Client: How does a nanobody grip a surface where oily and aromatic side chains lie among charges of both signs? That is the problem posed by this DUF695 domain-containing protein from Alphaproteobacteria.

Target: MFIRFVCDRPVDGLDARAGFFVAAYELRDDPELDQYSAQYLEDLLAWFRENLQLPDRFSGSKHDREKEFTRGLSWFRPEADEAIDKAWELAAFLEMHGYQIELLKTDRPGNILYADDDQLVADPYAETPR

Starting nanobody: QVQLQESGGGLVQPGGSLRLSCAASGRSISNYGMSWFRQAPGKEREFVAVARYGGGSAFYADSVQGRFTVSRDDAKNTVYLQMNSLKPEDTAVYYCAIVDEIGGDYAVRYWGQGTQVTVSS

This is the structural model for those sequences.
Amino acid sequence: MFIRFVCDRPVDGLDARAGFFVAAYELRDDPELDQYSAQYLEDLLAWFRENLQLPDRFSGSKHDREKEFTRGLSWFRPEADEAIDKAWELAAFLEMHGYQIELLKTDRPGNILYADDDQLVADPYAETPR
Amino acid sequence: QVQLQESGGGLVQPGGSLRLSCAASGRSISNYGMSWFRQAPGKEREFVAVARYGGGSAFYADSVQGRFTVSRDDAKNTVYLQMNSLKPEDTAVYYCAIVDEIGGDYAVRYWGQGTQVTVSS
């Protein structure tokens, strides 16, 4: 099953909760966050930056529907063990700082807009968890 | 309060060039992706280019690849879009944006006000 971590924030233009990176960026920008926690969070985010590819849906190069690709829900593939471990680490850190993080699972993420070895982005079906 | 102010738009003949600027205030851009989008009349807003933070590579829509160059000057808190070999199809309002570029949930955090580019034949 594909997995997605969500926070209690909306996605603009979709009836869905935002991925937990929105909470992470919110926390990084919090001036009350202590220096140790800020560095720990930055190291986690740096890992994702270095180890996840940027989805090519922003290139507009590979699909006739490029205008639809400013939106979509991202999911970790079940085989992405290292990314999932890091995602659990980030989720736990966010919960320690007062964010409510929920794990969503599905075999039906939607119409696939982008995929690589670790992740996919999909336009969700009506039944897709949100 | 984060604000993004685009400038450098205008009227240009086909084959001409323009350089857009986007000055950010209220937040340093040094830790964010900086992106350009555009919206032609009656069309949805579309991605143009992104300058990834930390000196990372730029990424372009196919329709502008090879003609447009995005760059950033983090010391001036400013991002640029150099547009060469302009075509009538490039006519649009161009928007600067601060974007999240980690984790596949690539979302716009803040939009600029937009600047008009008109390429008239």

Consultant: It has to cover the oily patches while accommodating the charges beside them. All structures and binding effects here are predictions from modelled interfaces, not measurements. Numbering is sequential along each chain, with no antibody scheme. Mutated residues are always the binder's, and the partners they contact are the target's.

Client: After Tyr53 to Arg in CDR2 and Ala107 to Asp in CDR3, how well does it bind?

Consultant: Probably far better, so this becomes the reference, our best design so far. Arg53 lies against target Arg49 as tyrosine did, despite the like charge. Asp107 reaches Val22 and Tyr25, where alanine had no steady partner. The pose shifts, and binder Asp100 gains a salt bridge to Arg28, so the benefit may be indirect.

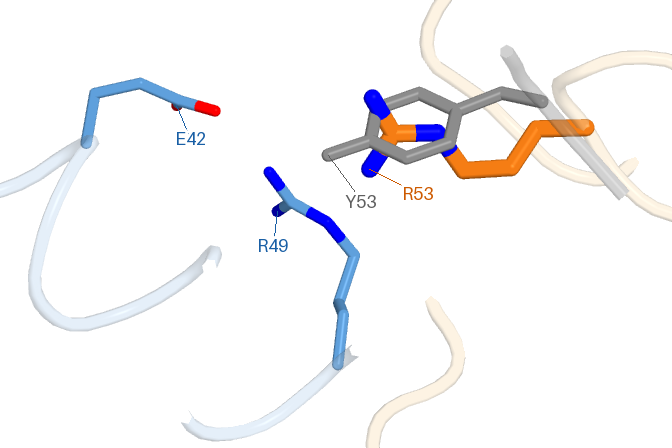
Tyr53 to Arg near target Glu42 and Arg49, with the old side chain gray, the new one orange and target residues blue. Only one of the repeated predictions is pictured each time, with dashes for its possible hydrogen bonds; only those that persist from model to model count as bonds in the text.

Client: Would Phe59 to Glu in CDR2, with Asp100 to Glu in CDR3, outcompete the reference?

Consultant: Yes, plausibly, and both carry forward. Glu59 keeps the contact with target Phe58 and hydrogen-bonds to the Arg57 and Phe58 backbone, though it sits near acidic Asp56. Glu100 keeps Tyr25 and Arg28, and its extra length may explain a new salt bridge to Arg49.

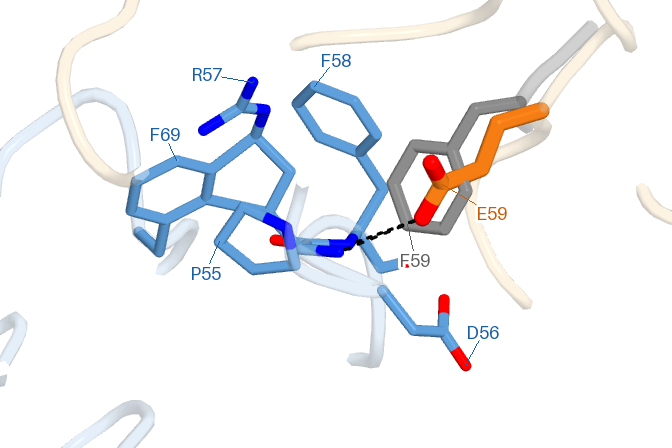
Phe59 to Glu beside target Asp56, Arg57 and Phe58.

Client: Assume Asn31 to Thr and Tyr32 to Asp in CDR1, plus Gly104 to Ala in CDR3. Is binding predicted to drop?

Consultant: Yes, so the reference stands. Previously unengaged position 31 meets target Arg49, position 32 stays marginal, and Ala104 adds Pro55 and Tyr114 while retaining glycine's backbone bond to Gln119. But binder Glu100 loses its salt bridges, which may outweigh the added contact.

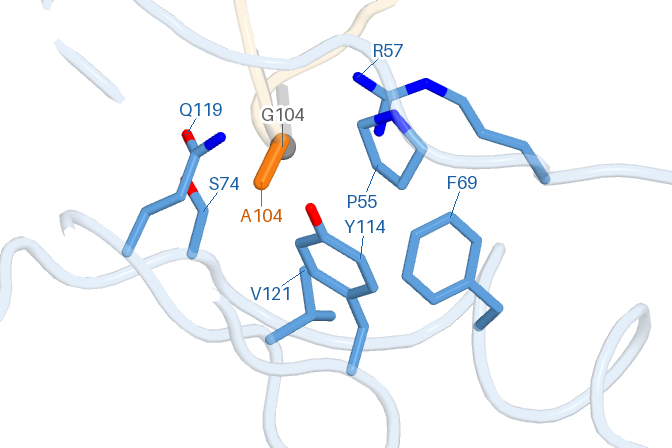
Gly104 to Ala among target Pro55, Arg57, Tyr114 and Gln119.

Client: Do Tyr32 to Asn, Arg52 to Ser in CDR2 and Glu59 back to Phe weaken binding?

Consultant: No, they are predicted to strengthen it, giving a new reference. Asn32 has no steady partner. Ser52 gives up target Leu54 but removes a positive charge near Arg57. Phe59 trades backbone hydrogen bonds for contact with Phe58 and Arg65, and takes an acid away from Asp56. Less charge repulsion is a plausible cause.

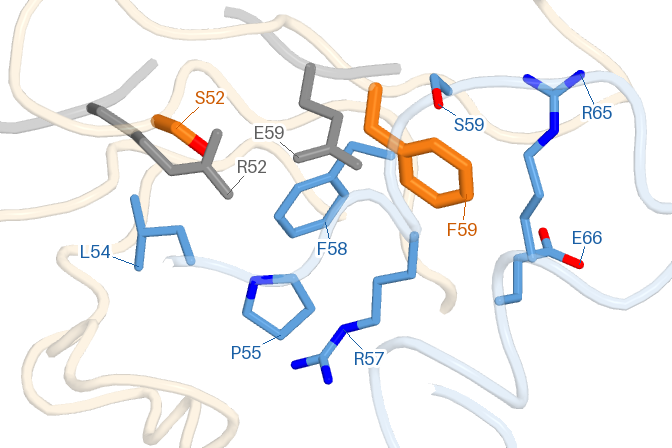
Glu59 to Phe and Arg52 to Ser near target Leu54, Arg57, Phe58 and Arg65.

Client: Do Phe59 to Leu and, in CDR3, Tyr110 to Glu reduce affinity?

Consultant: Yes, predicted affinity falls, and neither is kept. Leu59 still touches target Phe58 but exchanges Arg65 for Arg57. Glu110 loses tyrosine's hydrogen bond to Asp29, a poor partner for another acid.

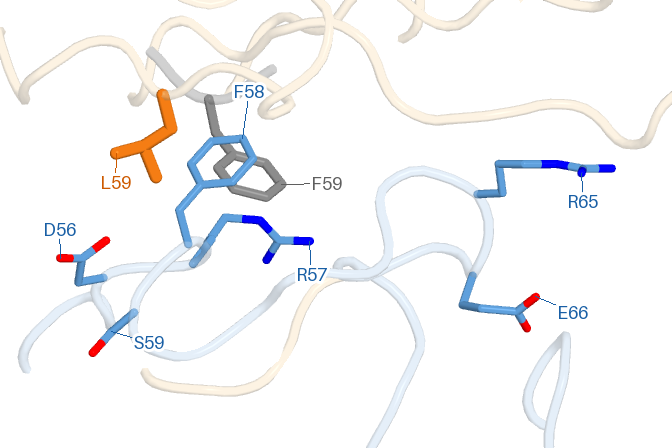
Phe59 to Leu beside target Arg57, Phe58 and Arg65.

Client: How do Arg27 to Gln in CDR1 and Glu101 to Val in CDR3 stack up against the reference?

Consultant: Far behind it in the predictions. Neutral Gln27 forfeits the salt bridge to target Asp29. Val101 rests on Leu54 just as glutamate did, so the oilier side chain finds no new partner. Binder Arg53 also loses its bond to the Arg49 backbone.

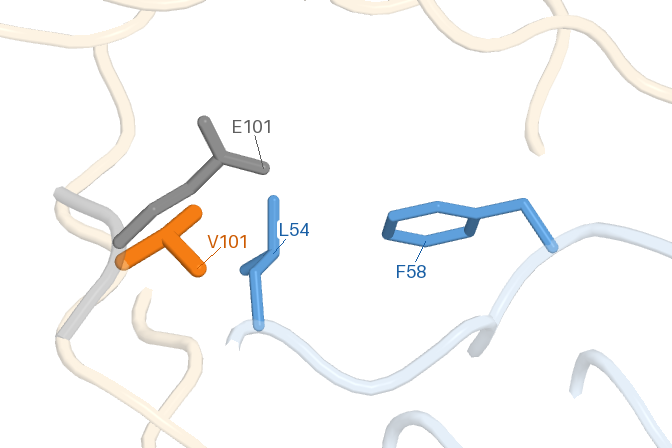
Glu101 to Val near target Leu54 and Phe58.

Client: After Phe59 to Lys and Asp107 to Phe, how well does it bind?

Consultant: Probably far less well. Lys59 forms a salt bridge with target Asp56 and keeps Phe58, but leaves Arg65. Phe107 adds Phe21 to aspartate's partners, Val22 and Tyr25. These contacts look reasonable and don't explain the drop.

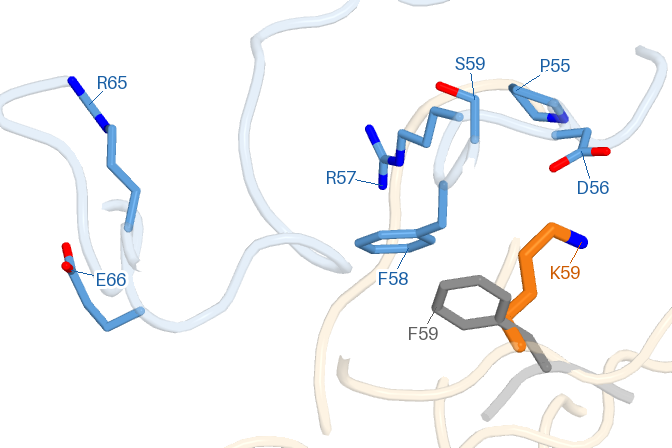
Phe59 to Lys beside target Asp56, Phe58 and Arg65.

Client: Would Arg53 to Ser with Glu101 to Arg outcompete the reference?

Consultant: No, it would plausibly lose by a wide margin. Short Ser53 only grazes target Arg49, giving up the backbone bond and Leu54. Arg101 moves from Leu54 to Leu52. The pose shifts and binder Asp105 loses its hydrogen bond to Ser74, suggesting that CDR3 is unsettled too.

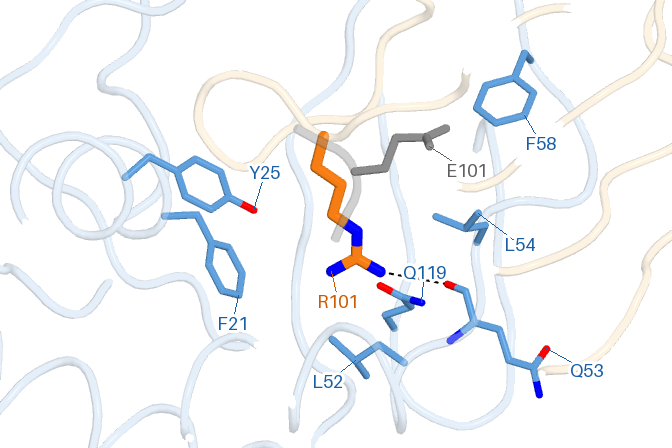
Glu101 to Arg near target Leu52, Gln53 and Leu54.

Client: Assume Ile102 to Leu and Tyr106 to Trp, both in CDR3. Is binding predicted to drop?

Consultant: Yes, steeply. Leu102 keeps isoleucine's partners, target Phe21, Tyr25, Phe48 and Arg49. Trp106 retains Phe58 and Phe69 but swaps Arg57 for Thr70. Binder Gly104 loses its backbone bond to Gln119, so even these conservative changes may disturb the loop's fit.

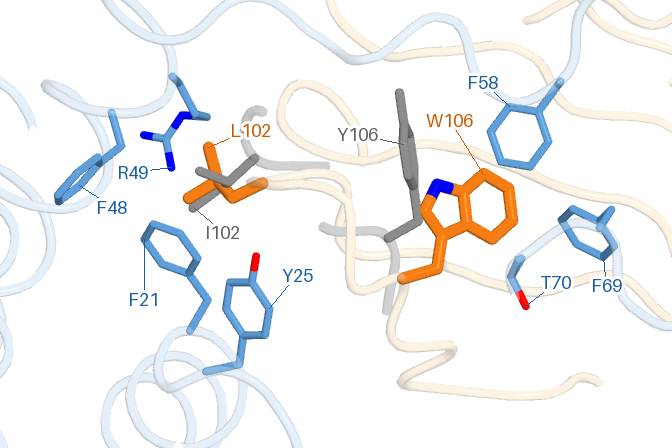
Ile102 to Leu and Tyr106 to Trp against target Phe21, Tyr25, Phe48, Phe58 and Phe69.

Client: Do Ser57 to Asp in CDR2 and Gly103 to Phe in CDR3 weaken binding?

Consultant: Yes, in the model they do. Position 57 stays unengaged. Where glycine only skimmed the target, Phe103 presses against Phe21, Leu52, Trp75 and Phe76. Yet binder Gly104 loses Gln119 and Asp107 loses Tyr25, so filling that space may displace the neighbours.

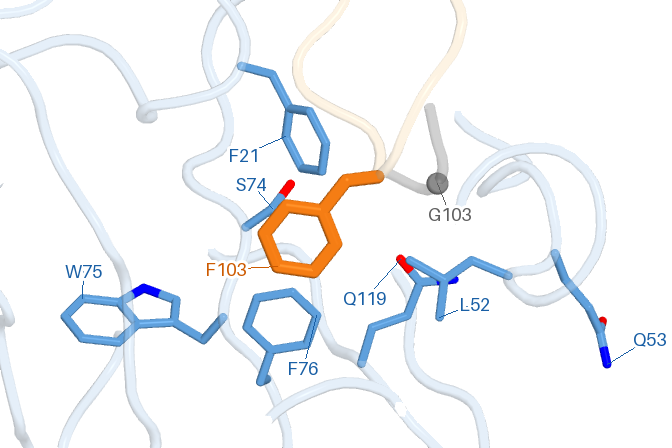
Gly103 to Phe among target Phe21, Leu52, Trp75 and Phe76.

Client: Do Ser57 to Leu, Asp107 to Met and, in CDR3, Arg109 to Asn reduce affinity?

Consultant: Yes, a large reduction is predicted. Leu57 finds no partner, and Met107 keeps target Val22 and Tyr25. Arg109 lay along Tyr25 and paired with Asp29; shorter, neutral asparagine hardly reaches either, which makes it the likeliest cause.

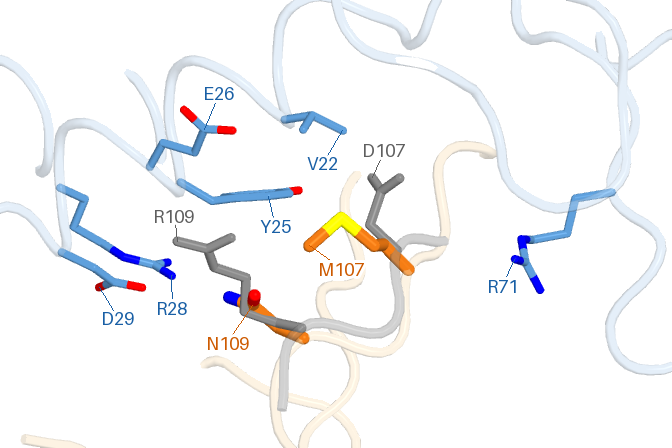
Arg109 to Asn and Asp107 to Met near target Val22, Tyr25, Arg28 and Asp29.

Client: How do Ser52 to Tyr and, in CDR3, Asp105 to Glu compare with the reference?

Consultant: They are predicted to fall behind. Tyr52 reaches target Leu54, which serine did not. Glu105 leaves Phe21 and trades aspartate's bond with Ser74 for a salt bridge to Arg4 and bonds to the Gly19 and Ser74 backbone. Binder residues 104, 106 and 107 all lose contacts, perhaps the price of that longer reach.

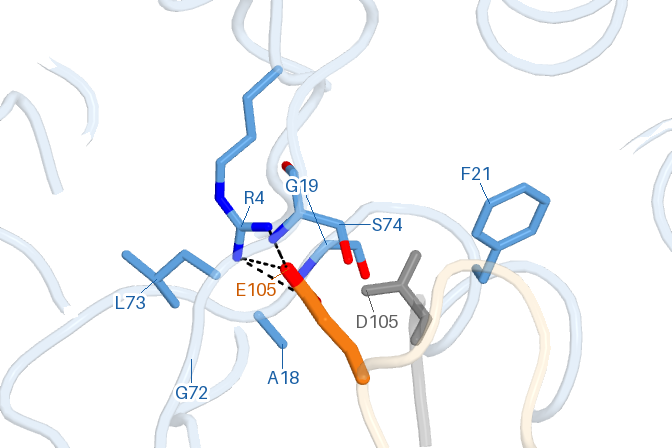
Asp105 to Glu near target Arg4, Gly19, Phe21 and Ser74.

Client: After Tyr106 to Gly and Arg109 to Phe, how well does it bind?

Consultant: Probably far less well, and no reliable binding arrangement emerges, so the new contacts are unknown. Glycine removes the ring that met target Arg57, Phe58 and Phe69, and phenylalanine cannot form a salt bridge with Asp29. Either loss could matter.

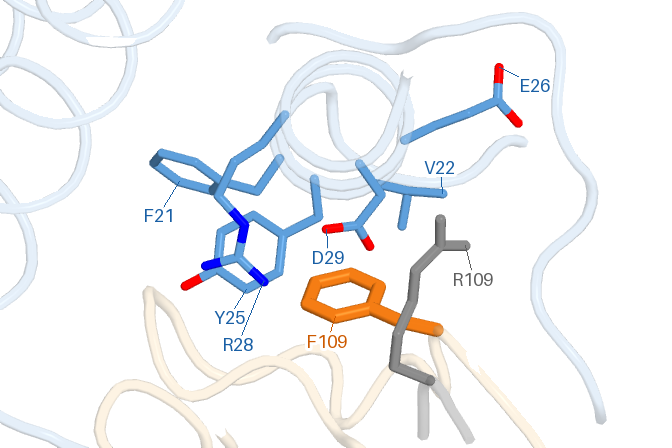
Arg109 to Phe with target Tyr25, Arg28 and Asp29.

Client: Would Ser52 to Glu with Ile102 to Val outcompete the reference?

Consultant: No, it would plausibly lose heavily, and again the model cannot place the binder with confidence. Valine may underfill the space among target Phe21, Tyr25 and Phe48, but the new charge at previously unengaged position 52 could also be responsible.

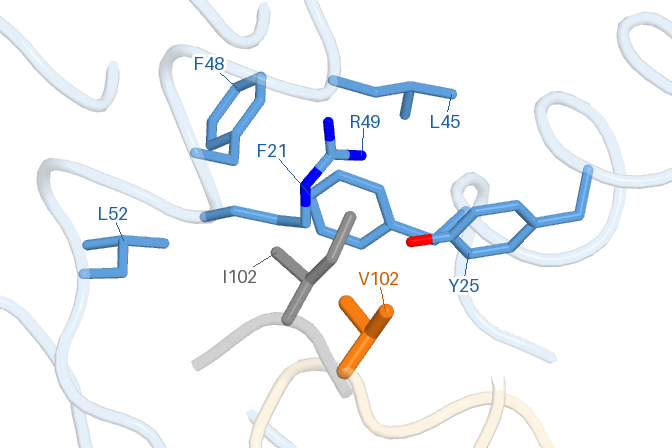
Ile102 to Val with target Phe21, Tyr25, Phe48 and Arg49.

Client: Assume Arg27 to Asp and Gly103 to Gln. Is binding predicted to drop?

Consultant: Yes, sharply. Asp27 loses the salt bridge to target Asp29, whose charge it now shares. Gln103 gains Phe21, Leu52, Phe76 and hydrogen bonds to Ser74 and Gln119, but the pose shifts and binder Ile102 leaves Tyr25. As with phenylalanine, bulk here may unseat the loop.

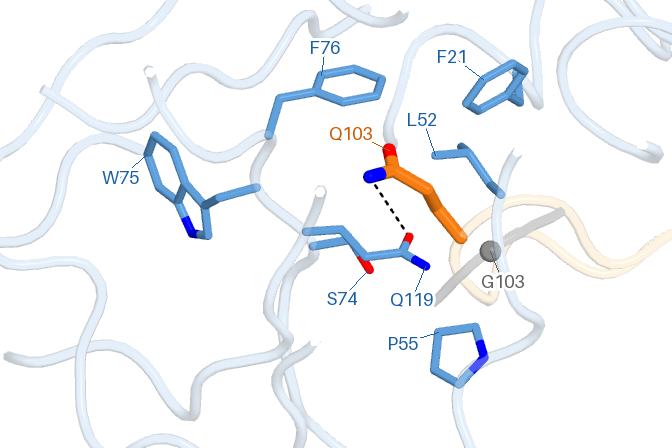
Gly103 to Gln among target Phe21, Leu52, Ser74, Phe76 and Gln119.

Client: Do Arg53 back to Tyr and Glu100 back to Asp weaken binding?

Consultant: Yes, greatly, according to the prediction. Tyr53 keeps target Arg49 and its backbone bond but loses Leu54, while Asp100 keeps Tyr25 and Arg28. So small a change in contacts doesn't explain so large a drop.

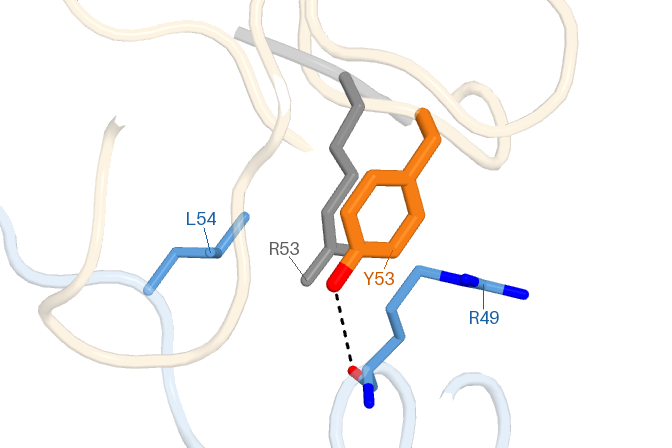
Arg53 to Tyr beside target Arg49 and Leu54.

Client: Which design is best overall?

Consultant: The reference from round four, predicted to bind far better than the start, with a confidently modelled interface. It carries Tyr32 to Asn, Arg52 to Ser, Tyr53 to Arg, Asp100 to Glu and Ala107 to Asp, with Phe59 restored.

Final nanobody: QVQLQESGGGLVQPGGSLRLSCAASGRSISNNGMSWFRQAPGKEREFVAVASRGGGSAFYADSVQGRFTVSRDDAKNTVYLQMNSLKPEDTAVYYCAIVEEIGGDYDVRYWGQGTQVTVSS

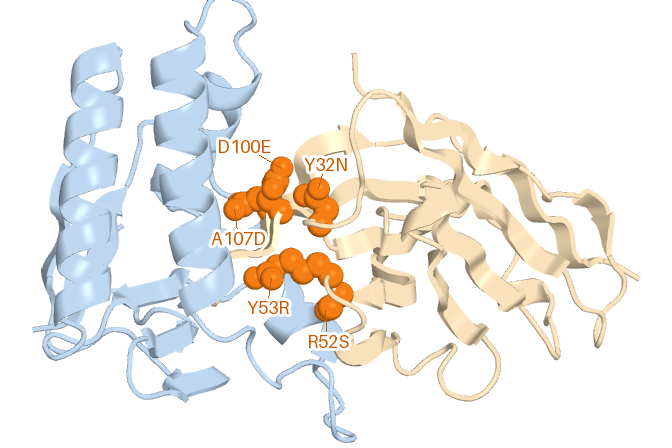
The final complex, with the target pale blue, the binder pale orange and side chains that differ from the start as orange spheres.

Client: What does this target want from a binder?

Consultant: Mutations always came in groups, so individual preferences are inferences. The predictions favor a closely fitted CDR3: Ile102 among target Phe21, Tyr25 and Phe48, aromatic Tyr106 against Phe58 and Phe69, glycines at 103 and 104, and short acids at 105 and 107, beside Ser74 and Tyr25 respectively. In CDR2 they favor small Ser52, long Arg53 across target Arg49 and Leu54, and Phe59 against Phe58 and Arg65. Among the polar contacts, they favor binder Glu100 facing target Arg28, with Arg27, Arg109 and Tyr110 facing Asp29.

They disfavor removing those partners of Asp29, reshaping Ile102 or Tyr106, and enlarging residues 103 to 105, where new contacts repeatedly come with losses elsewhere.